Helical Recognition of a Mixed Surface on Streptomyces HU-beta

The target is HU-beta from Streptomyces, a small DNA-binding protein of the bacterial chromosome. The surface considered here poses a mixed chemical problem: greasy patches lie beside charged side chains of both signs, and a loop of small residues offers little to hold. A binder must cover the first, pair with the second and fit closely against the third. Every structure and every effect described here is computed, not measured: each reported effect rests on how a structure prediction model scores the interface.

Target sequence: MRRMDKTGLIEETVRRAGDGGSGPSAEETERVLDALFGTLEHAGVIAEALRRGEPVTVLGFGTFHAEDSRAVLQPGRALNEYITHDLPPDRP

Starting binder sequence: SERFEQAAEALEEIAVDEWLEILLELRRRGGITEEEVRQYRDDFREGFGELLQEAAEELRREEEAAAS

Co-folded model of the target and the binder:
């Protein structure tokens, strides 16, 4: 299983959305991602919310929040269990 | 342009599929139930999808402002 990174996500998006030849370009797709997460020149949706002191909750995944002037992701239960391998107690 | 919305929709679908893969692996390990897989997937689709649409809308507004 391969982890999807930004480049891979862009490539898959262009492939899926452009199947008919009328979909968005890689550049347009990257702009959407940059509008979400932000760039050095433009704050994205998440960064603007955190700047206002508003956490951004992605239900079922985790919550973005600001801590000591840094953006932090607090994992939700499923993500936390996956990365820590915390399984429920055994059921014989 | 409508291409930003199309990109957001495709990004959402791909991100949901990638997240589902992680959820299914956690299910195979016994960490969550099949019902929890569906719940977490649907919650992620809604939450992350909303963020992607908000980003696409911001780009559409910028495009309209530049054209006026």
């Amino acid at each position: 299983m391969r982890r999807m990174d930004k480049t891979g996500l862009i490539e898959e998006t262009v492939r899926r959305a452009g199947d008919g030849g009328s979909g968005p370009s890689a550049e347009e797709t990257e702009r959407v991602l940059d509008a979400l997460f932000g760039t050095l020149e433009h704050a994205g949706v998440i960064a603007e919310a955190l700047r206002r002191g508003e956490p951004v909750t992605v239900l079922g995944f985790g919550t973005f929040h600001a801590e000591d002037s840094r953006a932090v992701l607090q994992p939700g239960r499923a993500l936390n269990e996956y990365i820590t391998h915390d399984l429920p107690p055994d059921r014989p | 342009s409508e291409r930003f919305e199309q990109a957001a929709e495709a990004l959402e679908e791909i991100a949901v599929d990638e997240w589902l893969e992680i959820l299914l692996e956690l299910r195979r390990r016994g960490g969550i139930t099949e019902e929890e897989v569906r719940q977490y997937r649907d919650d992620f689709r809604e939450g992350f999808g909303e963020l992607l649409q908000e980003a696409a809308e911001e780009l559409r507004r910028e495009e309209e402002a530049a054209a006026s």

The binder is a 68-residue minibinder that meets the target with two helices and the loop between them. In the starting model, helix 1 sets L11 and I14 against target L9 and T13, W19 against F61, A78 and L79, and L26 against A78, E81 and Y82. Helix 2 sets F44 on target V58 and F61, and F48 and L52 on L36. Charge pairs frame these contacts: binder D17 with target R16, and binder E36 with target R77.

The first design carries the replacement I32F, in the loop between the helices. In the parent, I32 makes only slight contact with target E81. The I32F variant should bind the target more tightly than the parent, according to the model, and it becomes the new parent. F32 now lies against target R77 and A78. A likely reason is size: the larger aromatic side chain reaches surface that isoleucine leaves uncovered.

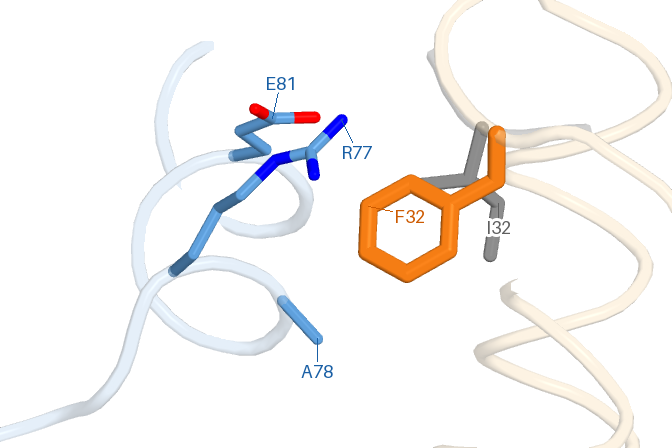
Close-up of I32F in the binder loop, with the old side chain in gray, the new one in orange and target residues R77, A78 and E81 in blue. These views use one predicted model apiece and draw its polar contacts as dashes; the text counts only contacts that most of the models share.

The next design makes the replacement F4H near the start of helix 1, where F4 rests on target E28, R31 and V32. As for F4H, the binder is predicted to end up binding about as well as before, so the parent stays. H4 keeps E28 and V32 and gives up R31. The smaller, more polar ring probably suffices because most of the contact survives.

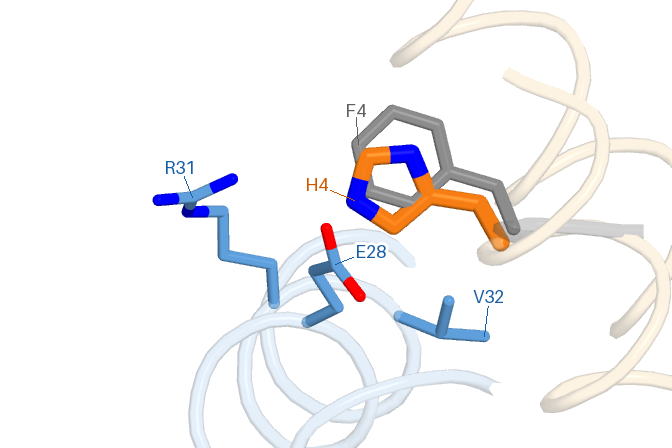
Close-up of F4H on helix 1, with target residues E28, R31 and V32.

Two replacements come together in the following design, R29Q on helix 1 and F44L on helix 2. The side chain of R29 hydrogen-bonds to the backbone of target Y82; F44 packs against V58 and F61, and its backbone hydrogen-bonds with that of L59. The pair is worth a look, because it is predicted to impair binding, and the parent is retained. Q29 makes only slight contact with H85, while L44 touches G60 and F61 but loses V58 and the backbone bond. Binder W19 also loses A78, and G31 loses its backbone hydrogen bond to R77. The shorter, uncharged Q29 and the smaller L44 may both contribute; the design cannot separate them.

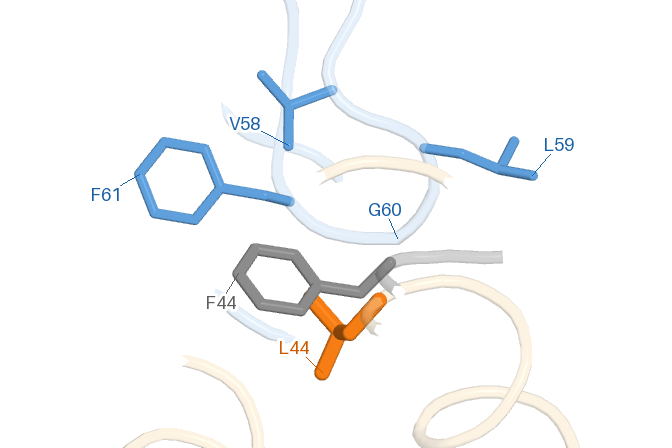
Close-up of F44L on helix 2, with target residues V58, L59, G60 and F61.

L52V is a conservative replacement on helix 2, where L52 covers target L36. For this variant, predicted affinity is similar to the parent's, and the parent does not change. V52 still packs against L36, although L11, on the other helix, loses its contact with T29. Valine is smaller but equally nonpolar, which probably explains why it is tolerated.

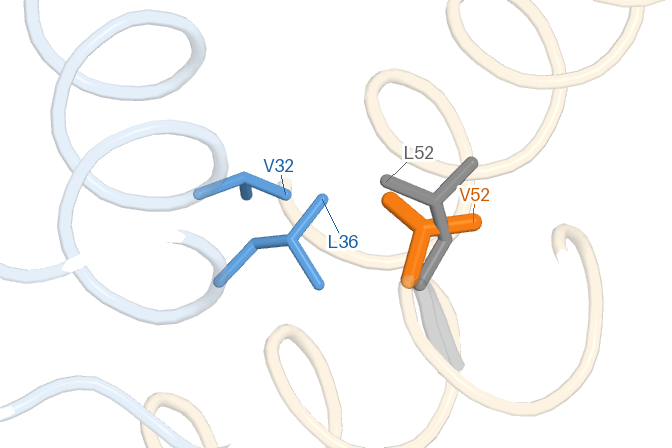
Close-up of L52V on helix 2, with target residues V32 and L36.

The next design joins R3Y on helix 1 to Y40F on helix 2. R3 lies along target G23, P24 and E28, and Y40 touches G60 and A78. With R3Y and Y40F, this binder is predicted to grip the target far worse, and the parent is kept. The model finds no placement it trusts, so there are no new contacts to interpret. Losing a positive charge beside E28 may matter, but neither replacement can be blamed alone.

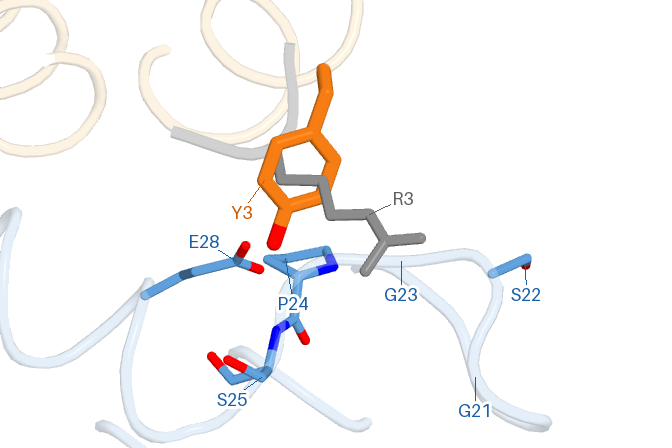
Close-up of R3Y laid onto the earlier design's pose, with target residues G21 to S25 and E28.

L11M and F48E are then made together. L11 sits among target L9, T13, T29, V32 and L33; F48, on helix 2, covers L36 and F37. Model output for the pair is a large predicted loss of binding, and the parent stands. Again no reliable pose emerges. The more suspect change is F48E, since it would set a negative charge against two nonpolar side chains, but the pairing leaves this unproven.

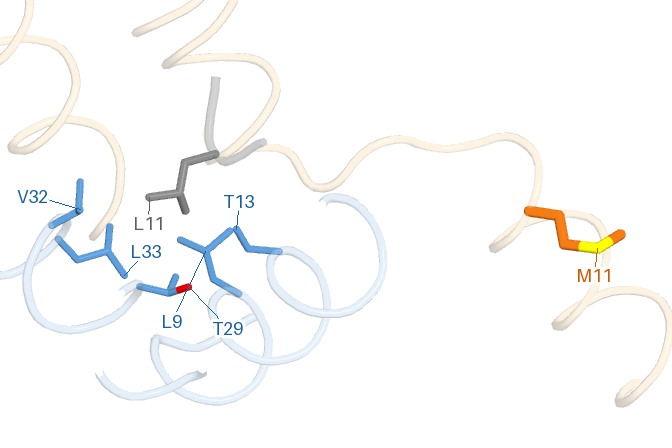
Close-up of L11M laid onto the earlier design's pose, with target residues L9, T13, T29, V32 and L33.

The following design combines I14D on helix 1 with F44V on helix 2. I14 packs against target L9, E12, T13 and R16, and F44 makes the contacts with V58, F61 and L59 already described. The I14D and F44V variant should bind the target far less tightly than the parent, which therefore remains. The interface cannot be placed with confidence. An acid at position 14 would face nonpolar L9 and like-charged E12, a plausible cost even with R16 nearby, while F44V removes aromatic bulk. Their shares are unknown.

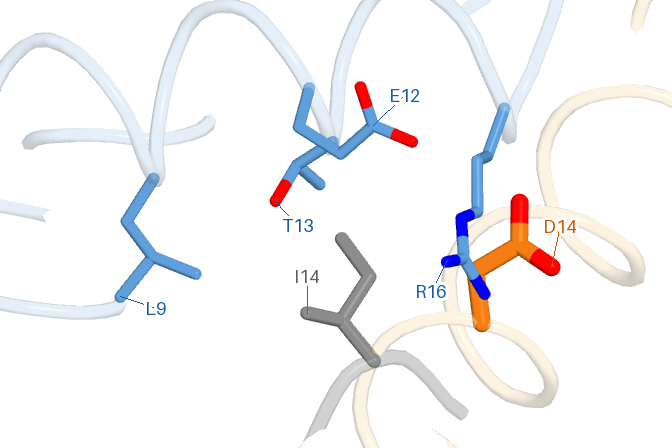
Close-up of I14D laid onto the earlier design's pose, with target residues L9, E12, T13 and R16.

Another design pairs D17E on helix 1 with F48L on helix 2. D17 forms a salt bridge with target R16, and F48 covers L36 and F37. As for D17E and F48L, the binder is predicted to bind about as well as before, and the parent holds. E17 keeps the salt bridge, as expected from its unchanged charge. L48 makes only light contact with L36 and V58, so the contacts alone do not show why F48L costs so little.

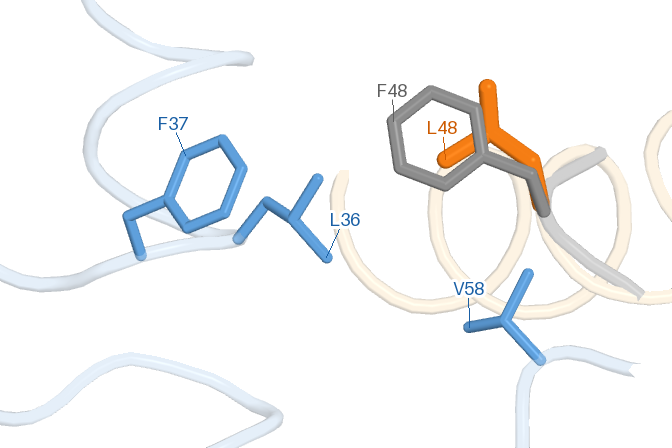
Close-up of F48L on helix 2, with target residues L36, F37 and V58.

W19Y on helix 1 is tried with F32I, which restores the original loop residue. W19 packs against target F61, A78 and L79; F32 covers R77 and A78. This combination is worth a look, because it is predicted to weaken binding, and the parent stays in place. Y19 gains a side-chain hydrogen bond to the backbone of G60 and still touches F61, but loses A78 and L79. I32 has no lasting contact. Since I32F alone is predicted to help, undoing it probably accounts for some of the loss; the effect of W19Y remains unclear.

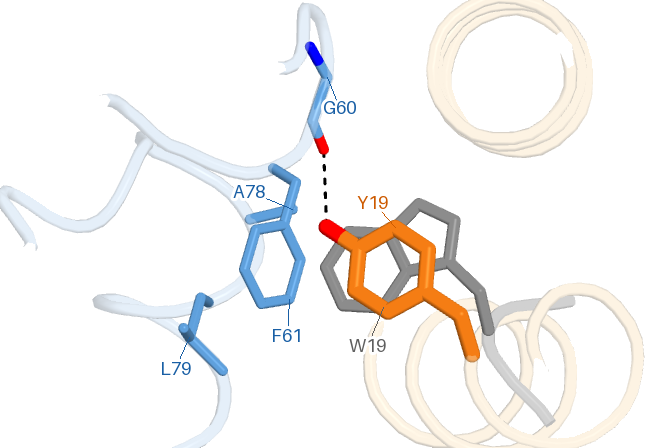
Close-up of W19Y on helix 1, with target residues G60, F61, A78 and L79.

Q6M and D17E, both on helix 1, make up the next design. Q6 rests on target P24, and D17 pairs with R16. For this variant, predicted affinity is higher than the parent's, and it becomes the new parent. M6 touches G23 as well as P24, and E17 preserves the salt bridge. The longer, nonpolar methionine may suit this small-residue loop better than glutamine, though D17E could also contribute.

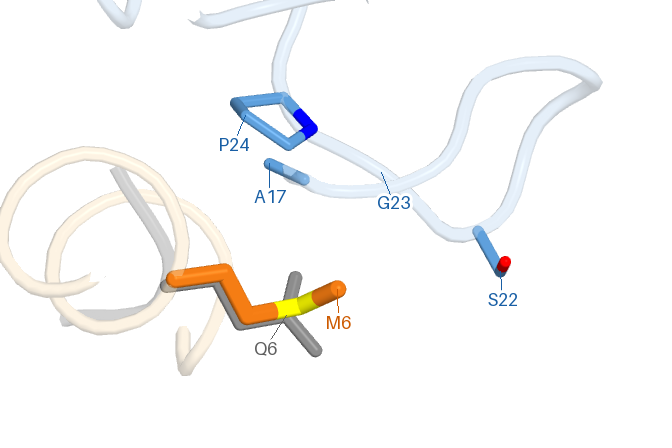
Close-up of Q6M on helix 1, with target residues A17, S22, G23 and P24.

E25D and L26M are neighboring replacements on helix 1. E25 touches target Y82, and L26 packs against A78, E81 and Y82. With E25D and L26M, this binder is predicted to grip the target worse, and the parent is unchanged. D25 keeps Y82; M26 trades A78 for H85. Nearby, R29 loses its hydrogen bond to the backbone of Y82, G31 its backbone bond to R77, and F32 its contact with R77. These losses fit the weaker prediction but do not say which replacement causes it.

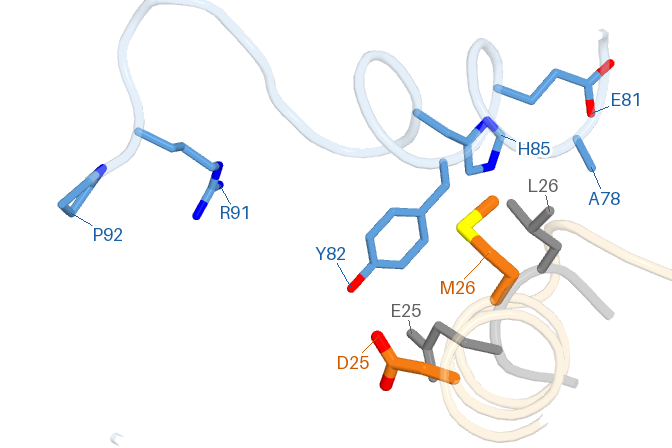
Close-up of L26M and E25D on helix 1, with target residues A78, E81, Y82, H85, R91 and P92.

The next design has A7L and E17D, again on helix 1. A7 fits against target P24 and T29, and E17 pairs with R16. Model output for A7L and E17D is much poorer predicted binding, so the parent stays. D17 keeps its salt bridge. L7 reaches P24, E28 and V32, yet R3 loses G23, F4 loses V32 and A10 loses T13. The added bulk of leucine may crowd a close fit.

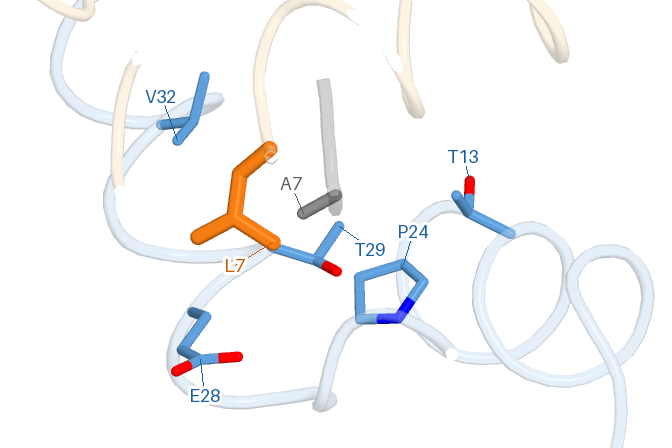
Close-up of A7L on helix 1, with target residues T13, P24, E28, T29 and V32.

M6L is combined with G31L in the loop. M6 packs against target G23 and P24, and the backbone of G31 hydrogen-bonds to R77. The M6L and G31L variant should bind the target less tightly than the parent, which is kept. L6 makes only light contact with S22 and P24. L31 preserves the backbone bond and adds L87, while R3 exchanges packing on G23 and P24 for side-chain hydrogen bonds to the backbone of S22 and G23. Leucine's shorter reach at position 6 is one possible reason.

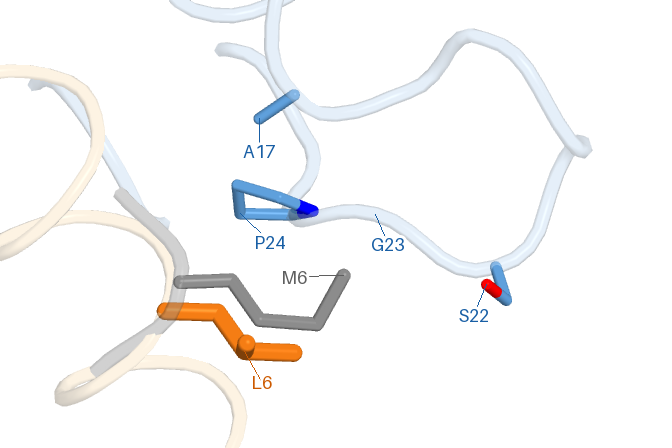
Close-up of M6L on helix 1, with target residues A17, S22, G23 and P24.

A10I on helix 1 comes with G47S on helix 2. A10 packs against target T13 and A17, while G47 only grazes V58. As for A10I and G47S, the binder is predicted to end up binding better, and this design becomes the parent. I10 adds R16 to its contacts. S47 packs against V58 and L59, and its side chain hydrogen-bonds to the backbone of L59. Added nonpolar surface at one position and a small polar group at the other both fit the gain, but their contributions are not separated.

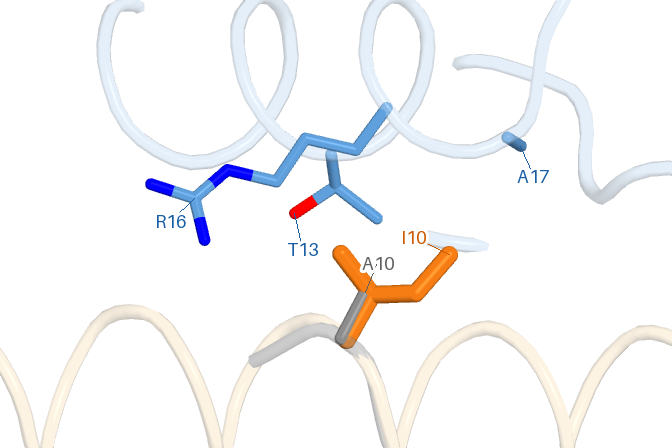
Close-up of A10I on helix 1, with target residues T13, R16 and A17.

E54Q is a single replacement on helix 2, where E54 lies against target V45. It is worth a look, because it is not predicted to move binding, and the parent is retained. Q54 keeps the same contact. The negative charge probably matters little beside a nonpolar valine.

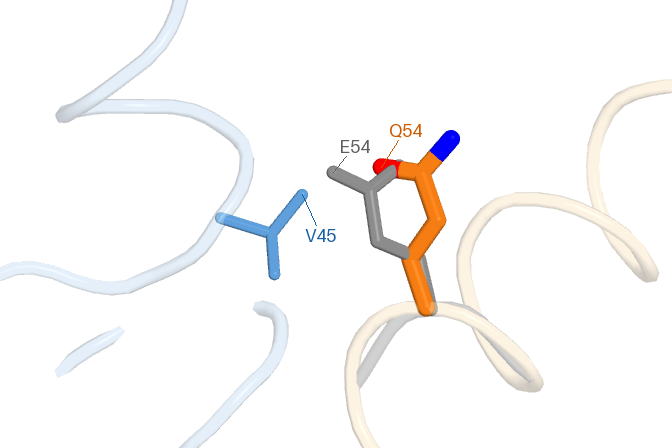
Close-up of E54Q on helix 2, with target residue V45.

D43Y, also on helix 2, replaces an acid that packs against target L59. For this variant, predicted affinity is similar to the parent's, so the parent stays. Y43 still covers L59, but R29 loses H85 and its salt bridge with D86, and F44 loses its backbone bond with L59. The contacts do not explain why these losses leave the prediction level.

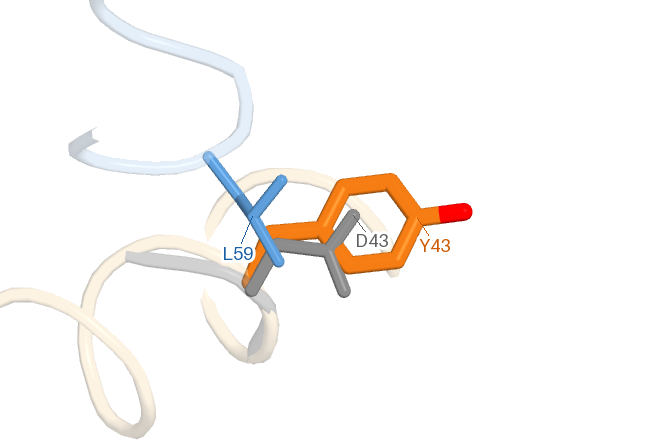
Close-up of D43Y on helix 2, with target residue L59.

The last design joins E36W to S47V, both on helix 2. E36 forms a salt bridge with target R77, and S47 makes the contacts with V58 and L59 gained earlier. With E36W and S47V, this binder is predicted to grip the target far worse, and the parent stands. No trustworthy pose results. E36W removes the charge that pairs with R77, and S47V removes the hydroxyl group; either loss could contribute.

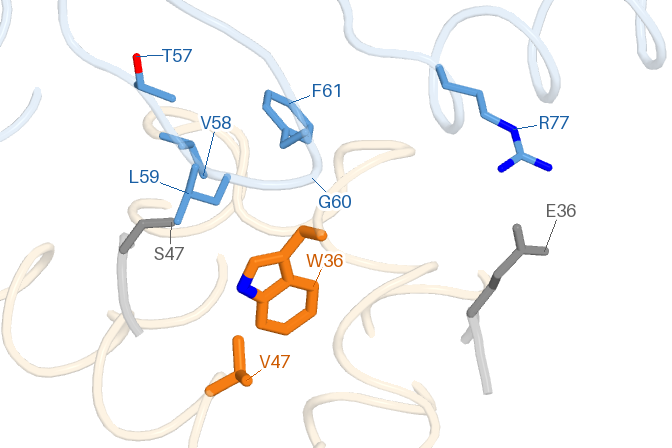
Close-up of S47V and E36W laid onto the earlier design's pose, with target residues T57 to F61 and R77.

The best design overall is therefore the one that adds A10I and G47S to I32F, Q6M and D17E. It is predicted to be far better than the starting binder, with a confidently modeled interface.

Final binder sequence: SERFEMAAEILEEIAVEEWLEILLELRRRGGFTEEEVRQYRDDFRESFGELLQEAAEELRREEEAAAS

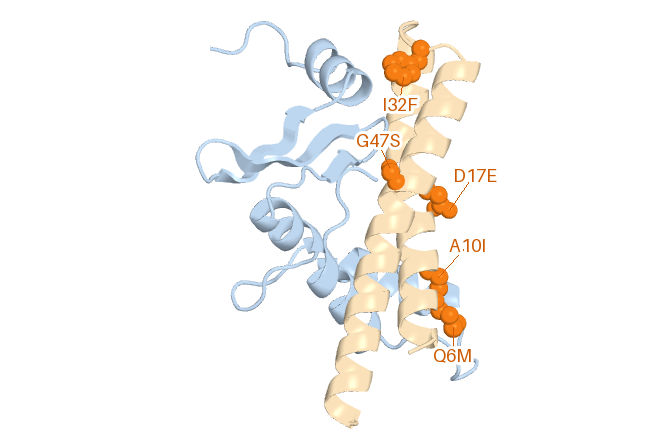
The whole final complex, with the target in pale blue, the binder in pale orange and the side chains that differ from the start as orange spheres.

Taken together, the predictions favor a binder that matches each part of this surface in kind. In the loop, position 32 favors a large aromatic side chain against target R77 and A78; this is the clearest lesson, because I32F is tested alone. Beside the target's S22 to P24 loop, methionine at position 6 and a small alanine at position 7 look suitable, and isoleucine at position 10 suits T13, R16 and A17, though all three rest on combined replacements.

At position 17 either acid keeps the salt bridge with R16, and an acid at position 36 is the prudent choice opposite R77. Serine at position 47 appears useful near V58 and L59. Phenylalanine at 44 is best kept, since both designs that shrink it are predicted to lose binding, always with a second change present. Positions 4, 43, 52 and 54 tolerate the single replacements tried, and position 48 accepts leucine in place of phenylalanine. What to avoid, with less certainty, is an acid at position 14 or 48, where the target is largely nonpolar, extra bulk at position 7, and the loss of arginine at position 3 near E28.